# Shaping a nanobody against an NTF2 family protein

The target is a nuclear transport factor 2 family protein from Flavobacterium.

Target sequence: MKIKTVCADKMILQSISESSVKGNKLSNESAAEFYKSIATIPSTMKFQEKILSYNIQIDGTMAHVWTPYEFYLNDKLSHTGVNTFTLFKEKDSWKIIYLIDTRRK

Starting nanobody, numbered sequentially rather than by an antibody scheme: QVQLVESGGGLVQAGGSLRLSCAASRSLHNPDEMGWYRQAPGKQRELVADIDKDGNTVYADSVKGRFTIARDNAKNTAYLQMNSLKPEDTAVYYCNAELSYLLGVYLWGQGTQVTVSS

Predicted complex (target, then binder):
């Protein structure tokens, strides 16, 4: 499944990074910029996200998902945090309309 | 394969200046951050300067007022202007680029030596 098929066209993307070196930062990224960034990742780089748990709340055509995670880069733990997704049910499919995560090392 | 290439290092007398450059070996798409770290023998690697794609900067206290980071977003290149160099600035300087905050993917250069003689 390609990431674009589960994301709304105007999905809002944000990330909170916590760093003792650089400070804490809230960042915004457009879906288009995110897709372009993925395309430039070297094909030899291995990454994996391990979802530790799911908490899902549904109200009609809206869903909210809270997922603590661990992210591995080349089989080594890179960072941890929580993903939060807000989804909208469009016809017969759920689309992500908002994603914000936290990440810390 | 994509790599970061540092240039501009070398030997310089105290009080002198150097300009470091860091460019991708092939085009990157507008990294979210680019920055410089340094590591002296027997010491941990430390942040020197960082700049995001909007031009916001962070500097280590030890280099404020002497070093300036800039980036050329069209070329995906970062520059570190180092003025009033001191022997304590002697280190290997590493370029870093964060491709996307959401992915947390980083690239590191191989480093360039800066030696400041007294």
């Amino acid at each position: 499944m390609k990431i674009k098929t589960v994301c709304a066209d105007k999905m809002i993307l944000q990330s909170i990074s916590e760093s003792s070196v650089k400070g804490n930062k809230l960042s915004n990224e457009s879906a288009a910029e995110f897709y372009k960034s993925i395309a430039t990742i070297p094909s030899t780089m291995k990454f994996q996200e391990k979802i530790l748990s799911y908490n899902i709340q549904i109200d009609g055509t809206m869903a909210h998902v809270w997922t603590p995670y661990e992210f591995y880069l080349n089989d080594k733990l890179s960072h941890t945090g929580v993903n939060t997704f807000t989804l909208f049910k469009e016809k017969d499919s759920w689309k992500i309309i908002y994603l914000i995560d936290t990440r810390r090392k | 394969q994509v790599q970061l290439v540092e240039s501009g290092g070398g030997l310089v007398q105290a009080g002198g200046s150097l300009r470091l450059s860091c460019a991708a070996s092939r085009s990157l798409h507008n990294p979210d951050e680019m920055g410089w770290y340094r590591q002296a023998p027997g010491k941990q690697r430390e942040l020197v300067a960082d700049i995001d794609k909007d031009g916001n900067t962070v500097y280590a206290d030890s280099v404020k007022g002497r070093f300036t980071i800039a980036r050329d977003n069209a070329k995906n290149t970062a520059y570190l202007q180092m003025n009033s160099l001191k022997p304590e600035d002697t280190a290997v300087y590493y370029c870093n680029a964060e491709l996307s905050y959401l992915l947390g993917v980083y690239l590191w250069g191989q480093g360039t030596q800066v030696t400041v003689s007294s």

All structures and outcomes below are computed predictions, and none has been checked by experiment.

## The CDR loops and the target's helix

The first design, His29Ala/Glu98Leu, scores above the starting nanobody. In CDR1, Ala29 keeps the histidine's contact with target Lys36 but loses its hydrogen bond to target Glu33, which now pairs with binder Lys53. In CDR3, Leu98 gives up a salt bridge to target Arg103. The new Lys53 pairing may offset these losses, but neither change can be credited alone. Both enter the working design.

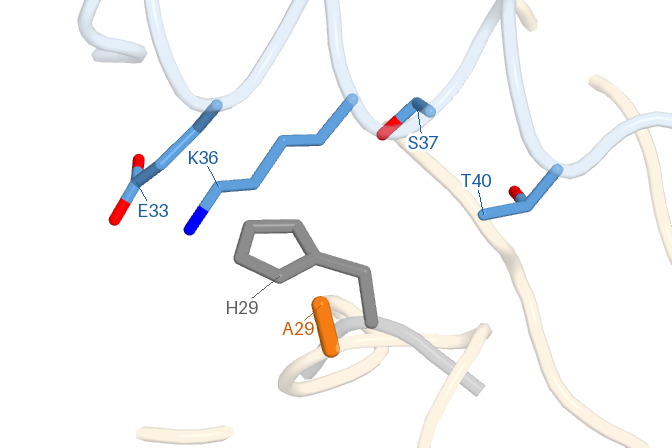
His29Ala near target Glu33 and Lys36, with the old side chain gray, the new one orange and target residues blue. Throughout, dashed lines are the polar contacts of just the one model drawn; the description keeps to bonds found in a majority of the models.

Asp50Trp/Leu103Phe is predicted to be neutral and is not kept. In CDR2, Trp50 still rests against target Lys22 but cannot form the aspartate's salt bridge. In CDR3, Phe103 retains the leucine's hydrophobic contacts with target Phe34, Ile38 and Ile41, reaches Phe71 and adds a backbone hydrogen bond to His79. A gain in one loop may cancel a loss in the other.

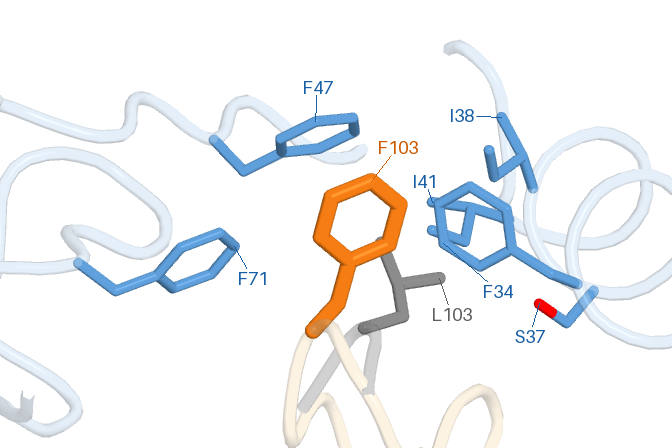
Leu103Phe among target Phe34, Ile38, Ile41 and Phe71.

## CDR1 at the rim

Ser27Thr scores level with the working design, so serine stays. Neither side chain makes a lasting target contact from this CDR1 position, which probably leaves the extra methyl group nothing to act on.

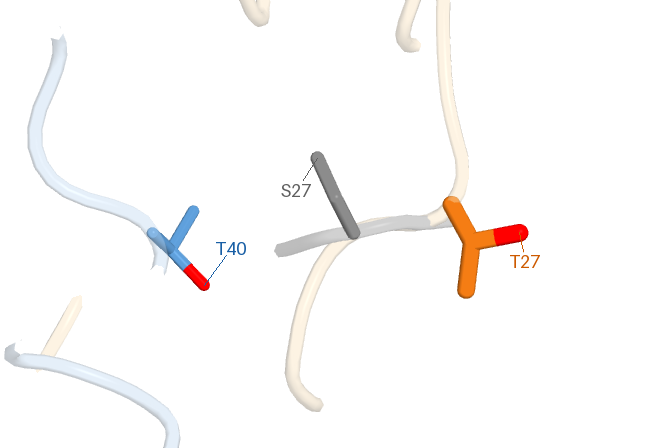
Ser27Thr shown with target Thr40.

For Ala29Asn, the prediction is also neutral, and alanine remains. Ala29 touches target Lys36, whereas asparagine finds no steady partner, suggesting that this small contact contributes little.

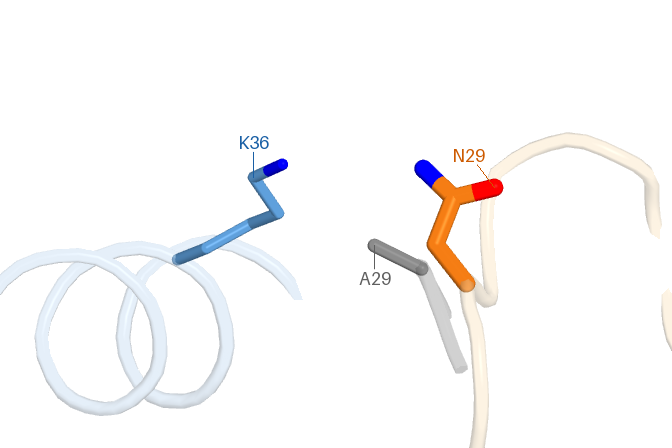
Ala29Asn beside target Lys36.

## CDR3 and the surface around target Phe34

Asp52Leu/Leu103Val is predicted to destabilize the complex and is dropped. In CDR2, Leu52 replaces a salt bridge to target Lys25 with simple packing, and binder Tyr101 loses its hydrogen bond to the same lysine. The shorter Val103 still meets target Phe34 and Ile41 but no longer reaches Ser37 or Ile38. Either the lysine's lost polar partners or the thinner packing could be responsible.

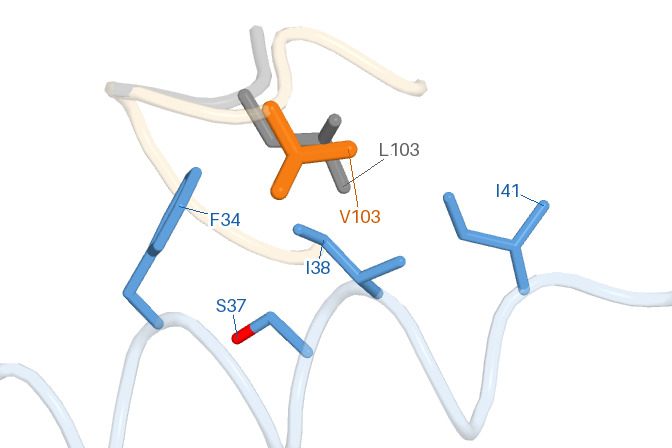
Leu103Val with target Phe34, Ser37, Ile38 and Ile41.

Ser27Arg/Gly104Thr scores below the working design, which stays as it is. Beforehand, binder Ser27 has no steady contact and Gly104 only grazes target Ser78, His79 and Arg103. The changed nanobody cannot be placed reliably on the target, so its contacts offer no explanation.

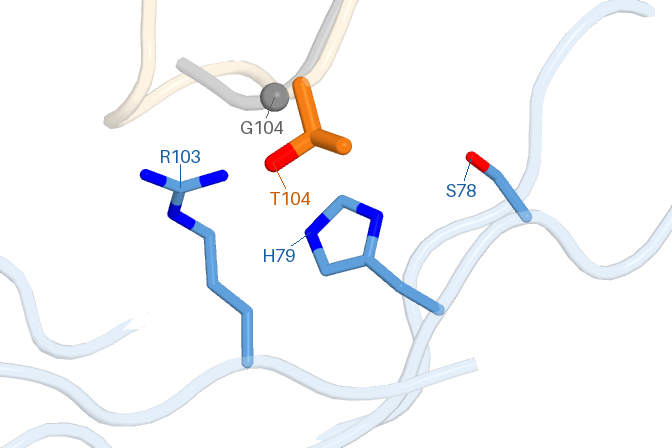
Gly104Thr with target Ser78, His79 and Arg103.

Ser100Thr/Leu102Arg leaves predicted binding about the same and is set aside. Arg102 preserves the leucine's contacts with target Leu13 and Phe34, while adding salt bridges to target Glu49 and Asp101 and a hydrogen bond to Asn83. Thr100 trades the serine's hydrogen bond to target Glu29 for contact with Ser37, and binder Lys53 loses its salt bridge. Those losses, or the cost of stripping water from arginine, may absorb the gains.

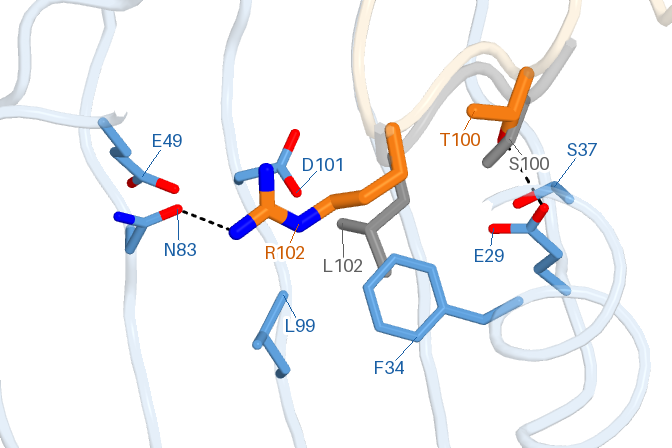
Ser100Thr/Leu102Arg with target Glu29, Phe34, Glu49, Asn83 and Asp101.

Leu102Glu is predicted to be deleterious, so leucine stays. The packing against target Leu13 and Phe34 disappears, and the nanobody adopts a different pose in which Glu102 merely brushes target Glu29 and Ser37. A carboxylate plausibly suits neither the hydrophobic surface nor the acidic residues that arginine can reach.

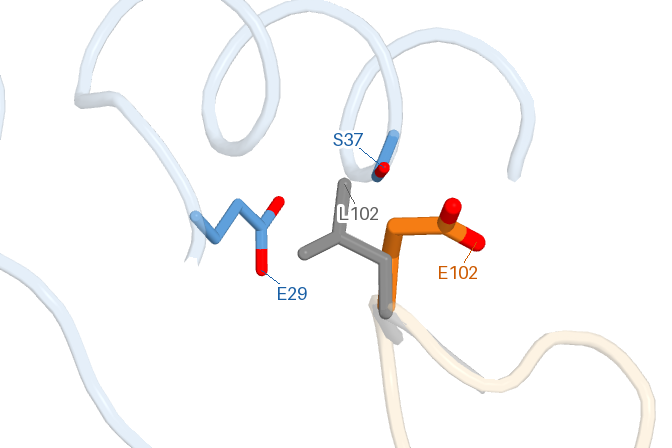
Leu102Glu near target Glu29 and Ser37, with the old binder overlaid on the new pose.

## Along the CDR3 loop

Tyr106Glu is predicted to boost binding. The tyrosine only skims target Lys22, Met45 and Leu73, whereas glutamate forms a salt bridge with target Lys105. Exchanging an underused ring for a complementary charge is the likely benefit, and Glu106 joins the working design.

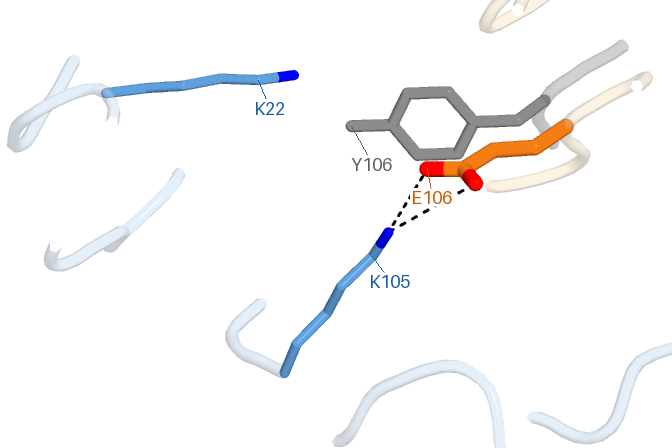
Tyr106Glu with target Lys22 and Lys105.

Ser100Leu/Leu103Met scores far below the new working design and is discarded. Leu100 cannot make the serine's hydrogen bond to target Glu29. Met103 leaves the leucine's site at target Ser37, Ile38 and Ile41 for Tyr69 and Phe71. The pose shifts, separating binder Tyr101 from target Lys25 and Ser27, and binder Leu102 from target Leu13. The disruption seems to spread along the loop, though it cannot be pinned on either change.

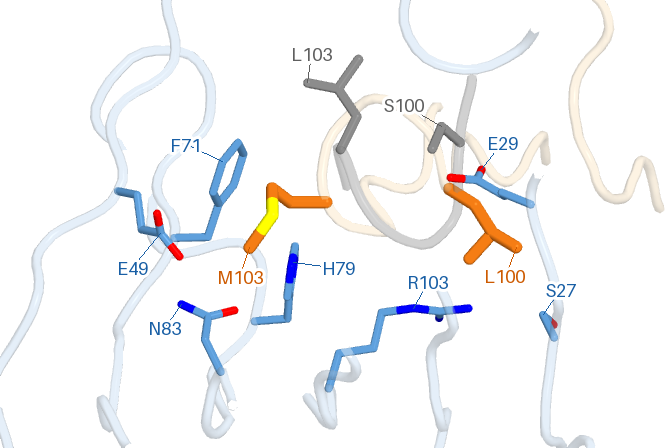
Ser100Leu/Leu103Met with target Ser27, Glu29, Phe71 and His79.

## Around target Glu29 and Arg103

Asp32Arg is predicted to stabilize the complex. In CDR1, Asp32 holds a negative charge close to target Glu29. Arginine turns that likely repulsion into a salt bridge, lies against target Glu33, and hydrogen-bonds to that residue's backbone and to target Ser37. Binder Tyr101 also gains backbone hydrogen bonds to target Ser15 and Glu29, so the charge reversal may help seat CDR3. Arg32 is carried forward.

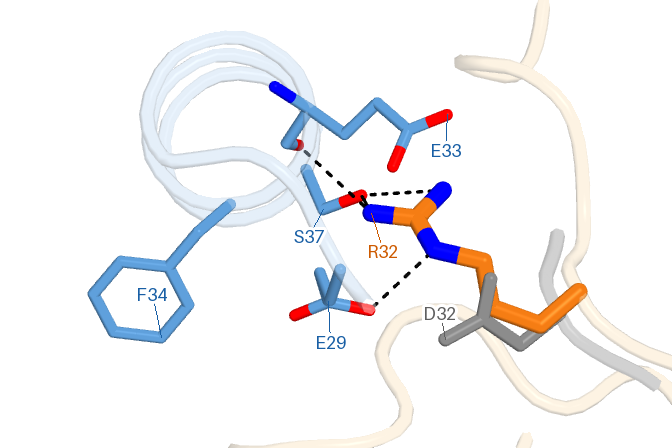
Asp32Arg with target Glu29, Glu33, Phe34 and Ser37.

Gly104Gln is predicted to diminish binding sharply, and glycine is retained. Glutamine presses against target His79 and Arg103, which glycine hardly contacts. Meanwhile, backbone hydrogen bonds from binder Tyr101 to target Ser15 and from binder Leu102 to target Glu29 vanish. The loop may need glycine's small size or backbone freedom to sit properly.

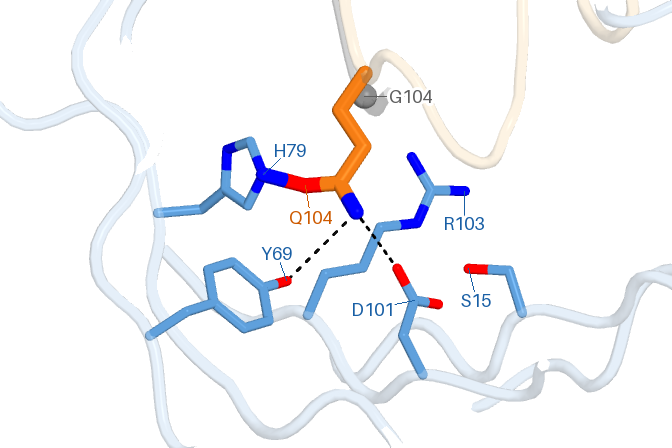
Gly104Gln with target Ser15, His79 and Arg103.

With Tyr101Thr, the nanobody scores below the working design, so tyrosine stays. Threonine preserves the backbone hydrogen bonds and the contact with target Ser27, and adds a hydrogen bond to target Glu29, but loses the one to Lys25. Binder Arg32 also switches its salt bridge from target Glu29 to Glu33. Tyrosine's long reach appears to matter even when the backbone is anchored.

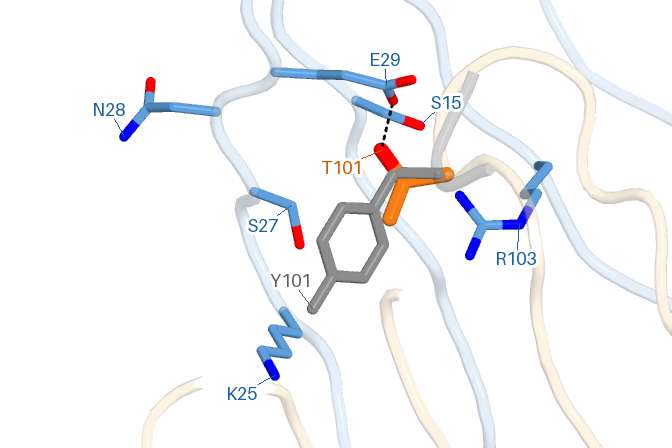
Tyr101Thr with target Ser15, Lys25, Ser27 and Glu29.

Ser100Thr on its own is predicted to be neutral and is not adopted. The serine's hydrogen bond to target Glu29 gives way to contact with target Phe34, apparently an even exchange of a polar interaction for a nonpolar one.

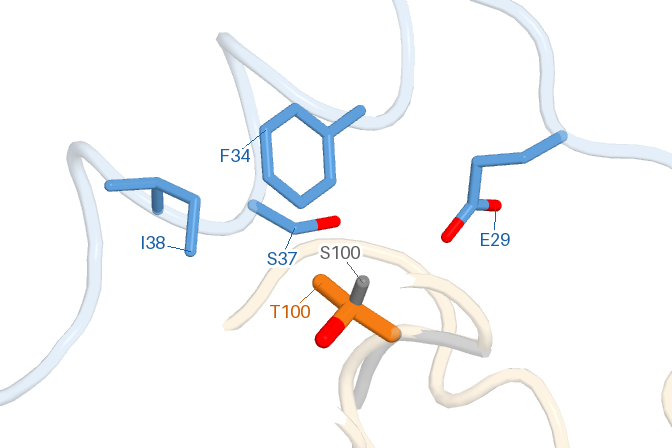
Ser100Thr with target Glu29, Phe34, Ser37 and Ile38.

Ser100Thr/Leu102Arg, now alongside Arg32 and Glu106, again scores about level and is left out. Thr100 meets target Phe34 and Ile38 instead of bonding to Glu29. Arg102 keeps the leucine's contacts with target Leu13 and Phe34 and again pairs with Glu49 and Asp101. Since Ser100Thr alone is neutral, these salt bridges seem to bring no net advantage over leucine.

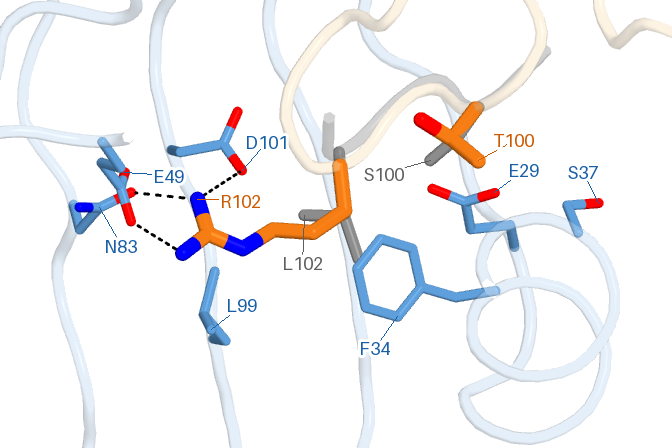
Ser100Thr/Leu102Arg among target Phe34, Glu49, Asn83 and Asp101.

Tyr101His/Gly104Pro is predicted to be deleterious and is not kept. His101 hydrogen-bonds to target Ser27 and Arg103 but lacks the tyrosine's bond to Lys25. Pro104 sits more closely against target His79 and Arg103 than glycine does, and binder Leu102 loses its backbone hydrogen bond to target Glu29. Both losses echo earlier single changes at these positions, so either could contribute.

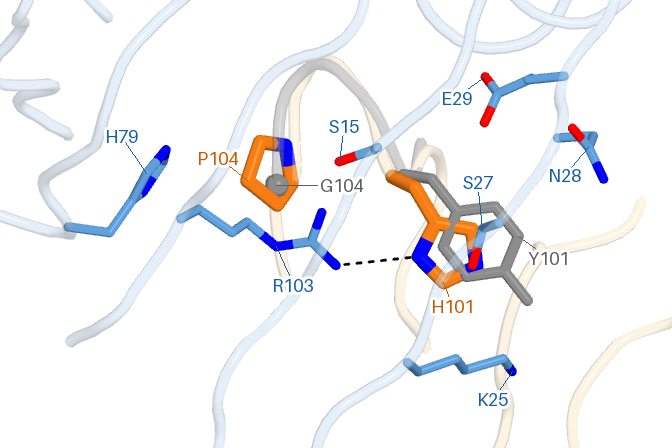
Tyr101His/Gly104Pro with target Lys25, Ser27, His79 and Arg103.

## The whole interface

The best design overall is His29Ala/Asp32Arg/Glu98Leu/Tyr106Glu. It scores far above the starting nanobody, and its interface is predicted with confidence.

Final sequence: QVQLVESGGGLVQAGGSLRLSCAASRSLANPREMGWYRQAPGKQRELVADIDKDGNTVYADSVKGRFTIARDNAKNTAYLQMNSLKPEDTAVYYCNALLSYLLGVELWGQGTQVTVSS

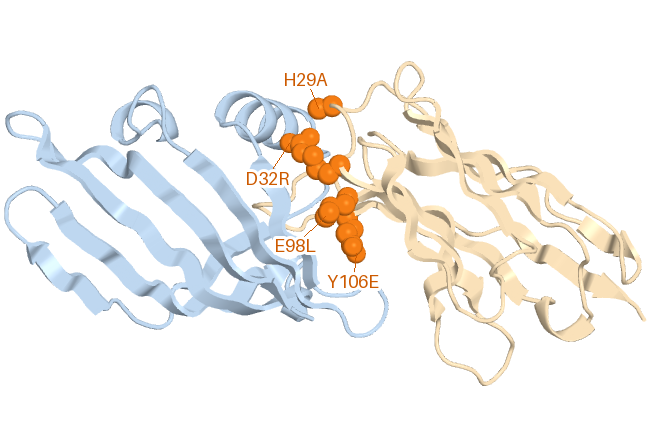
The final complex, with the target pale blue, the binder pale orange and side chains that differ from the start as orange spheres.

The predictions favor charges matched to each local patch of the target. Binder Arg32 complements target Glu29, and binder Glu106 complements target Lys105; each is predicted to be beneficial as a single change. The binder's acidic Glu33, Asp50 and Asp52 engage the basic patch of target Lys22 and Lys25. Ala29 and Leu98 are supported only as a pair, while the modest single changes at binder positions 27 and 29 make little difference.

In CDR3, the predictions favor a small hydroxyl-bearing residue at 100, a tyrosine at 101 that reaches target Lys25, and leucines at 102 and 103 against target Phe34. Arginine is tolerated at 102, and phenylalanine may be at 103. Position 104 is best left as glycine, since every design that replaces it scores lower.

The predictions argue against a negative charge at binder position 32 or 102, a shorter side chain at 101, and new contacts that come at the expense of the hydrogen bonds anchoring Tyr101 and Leu102 to the target.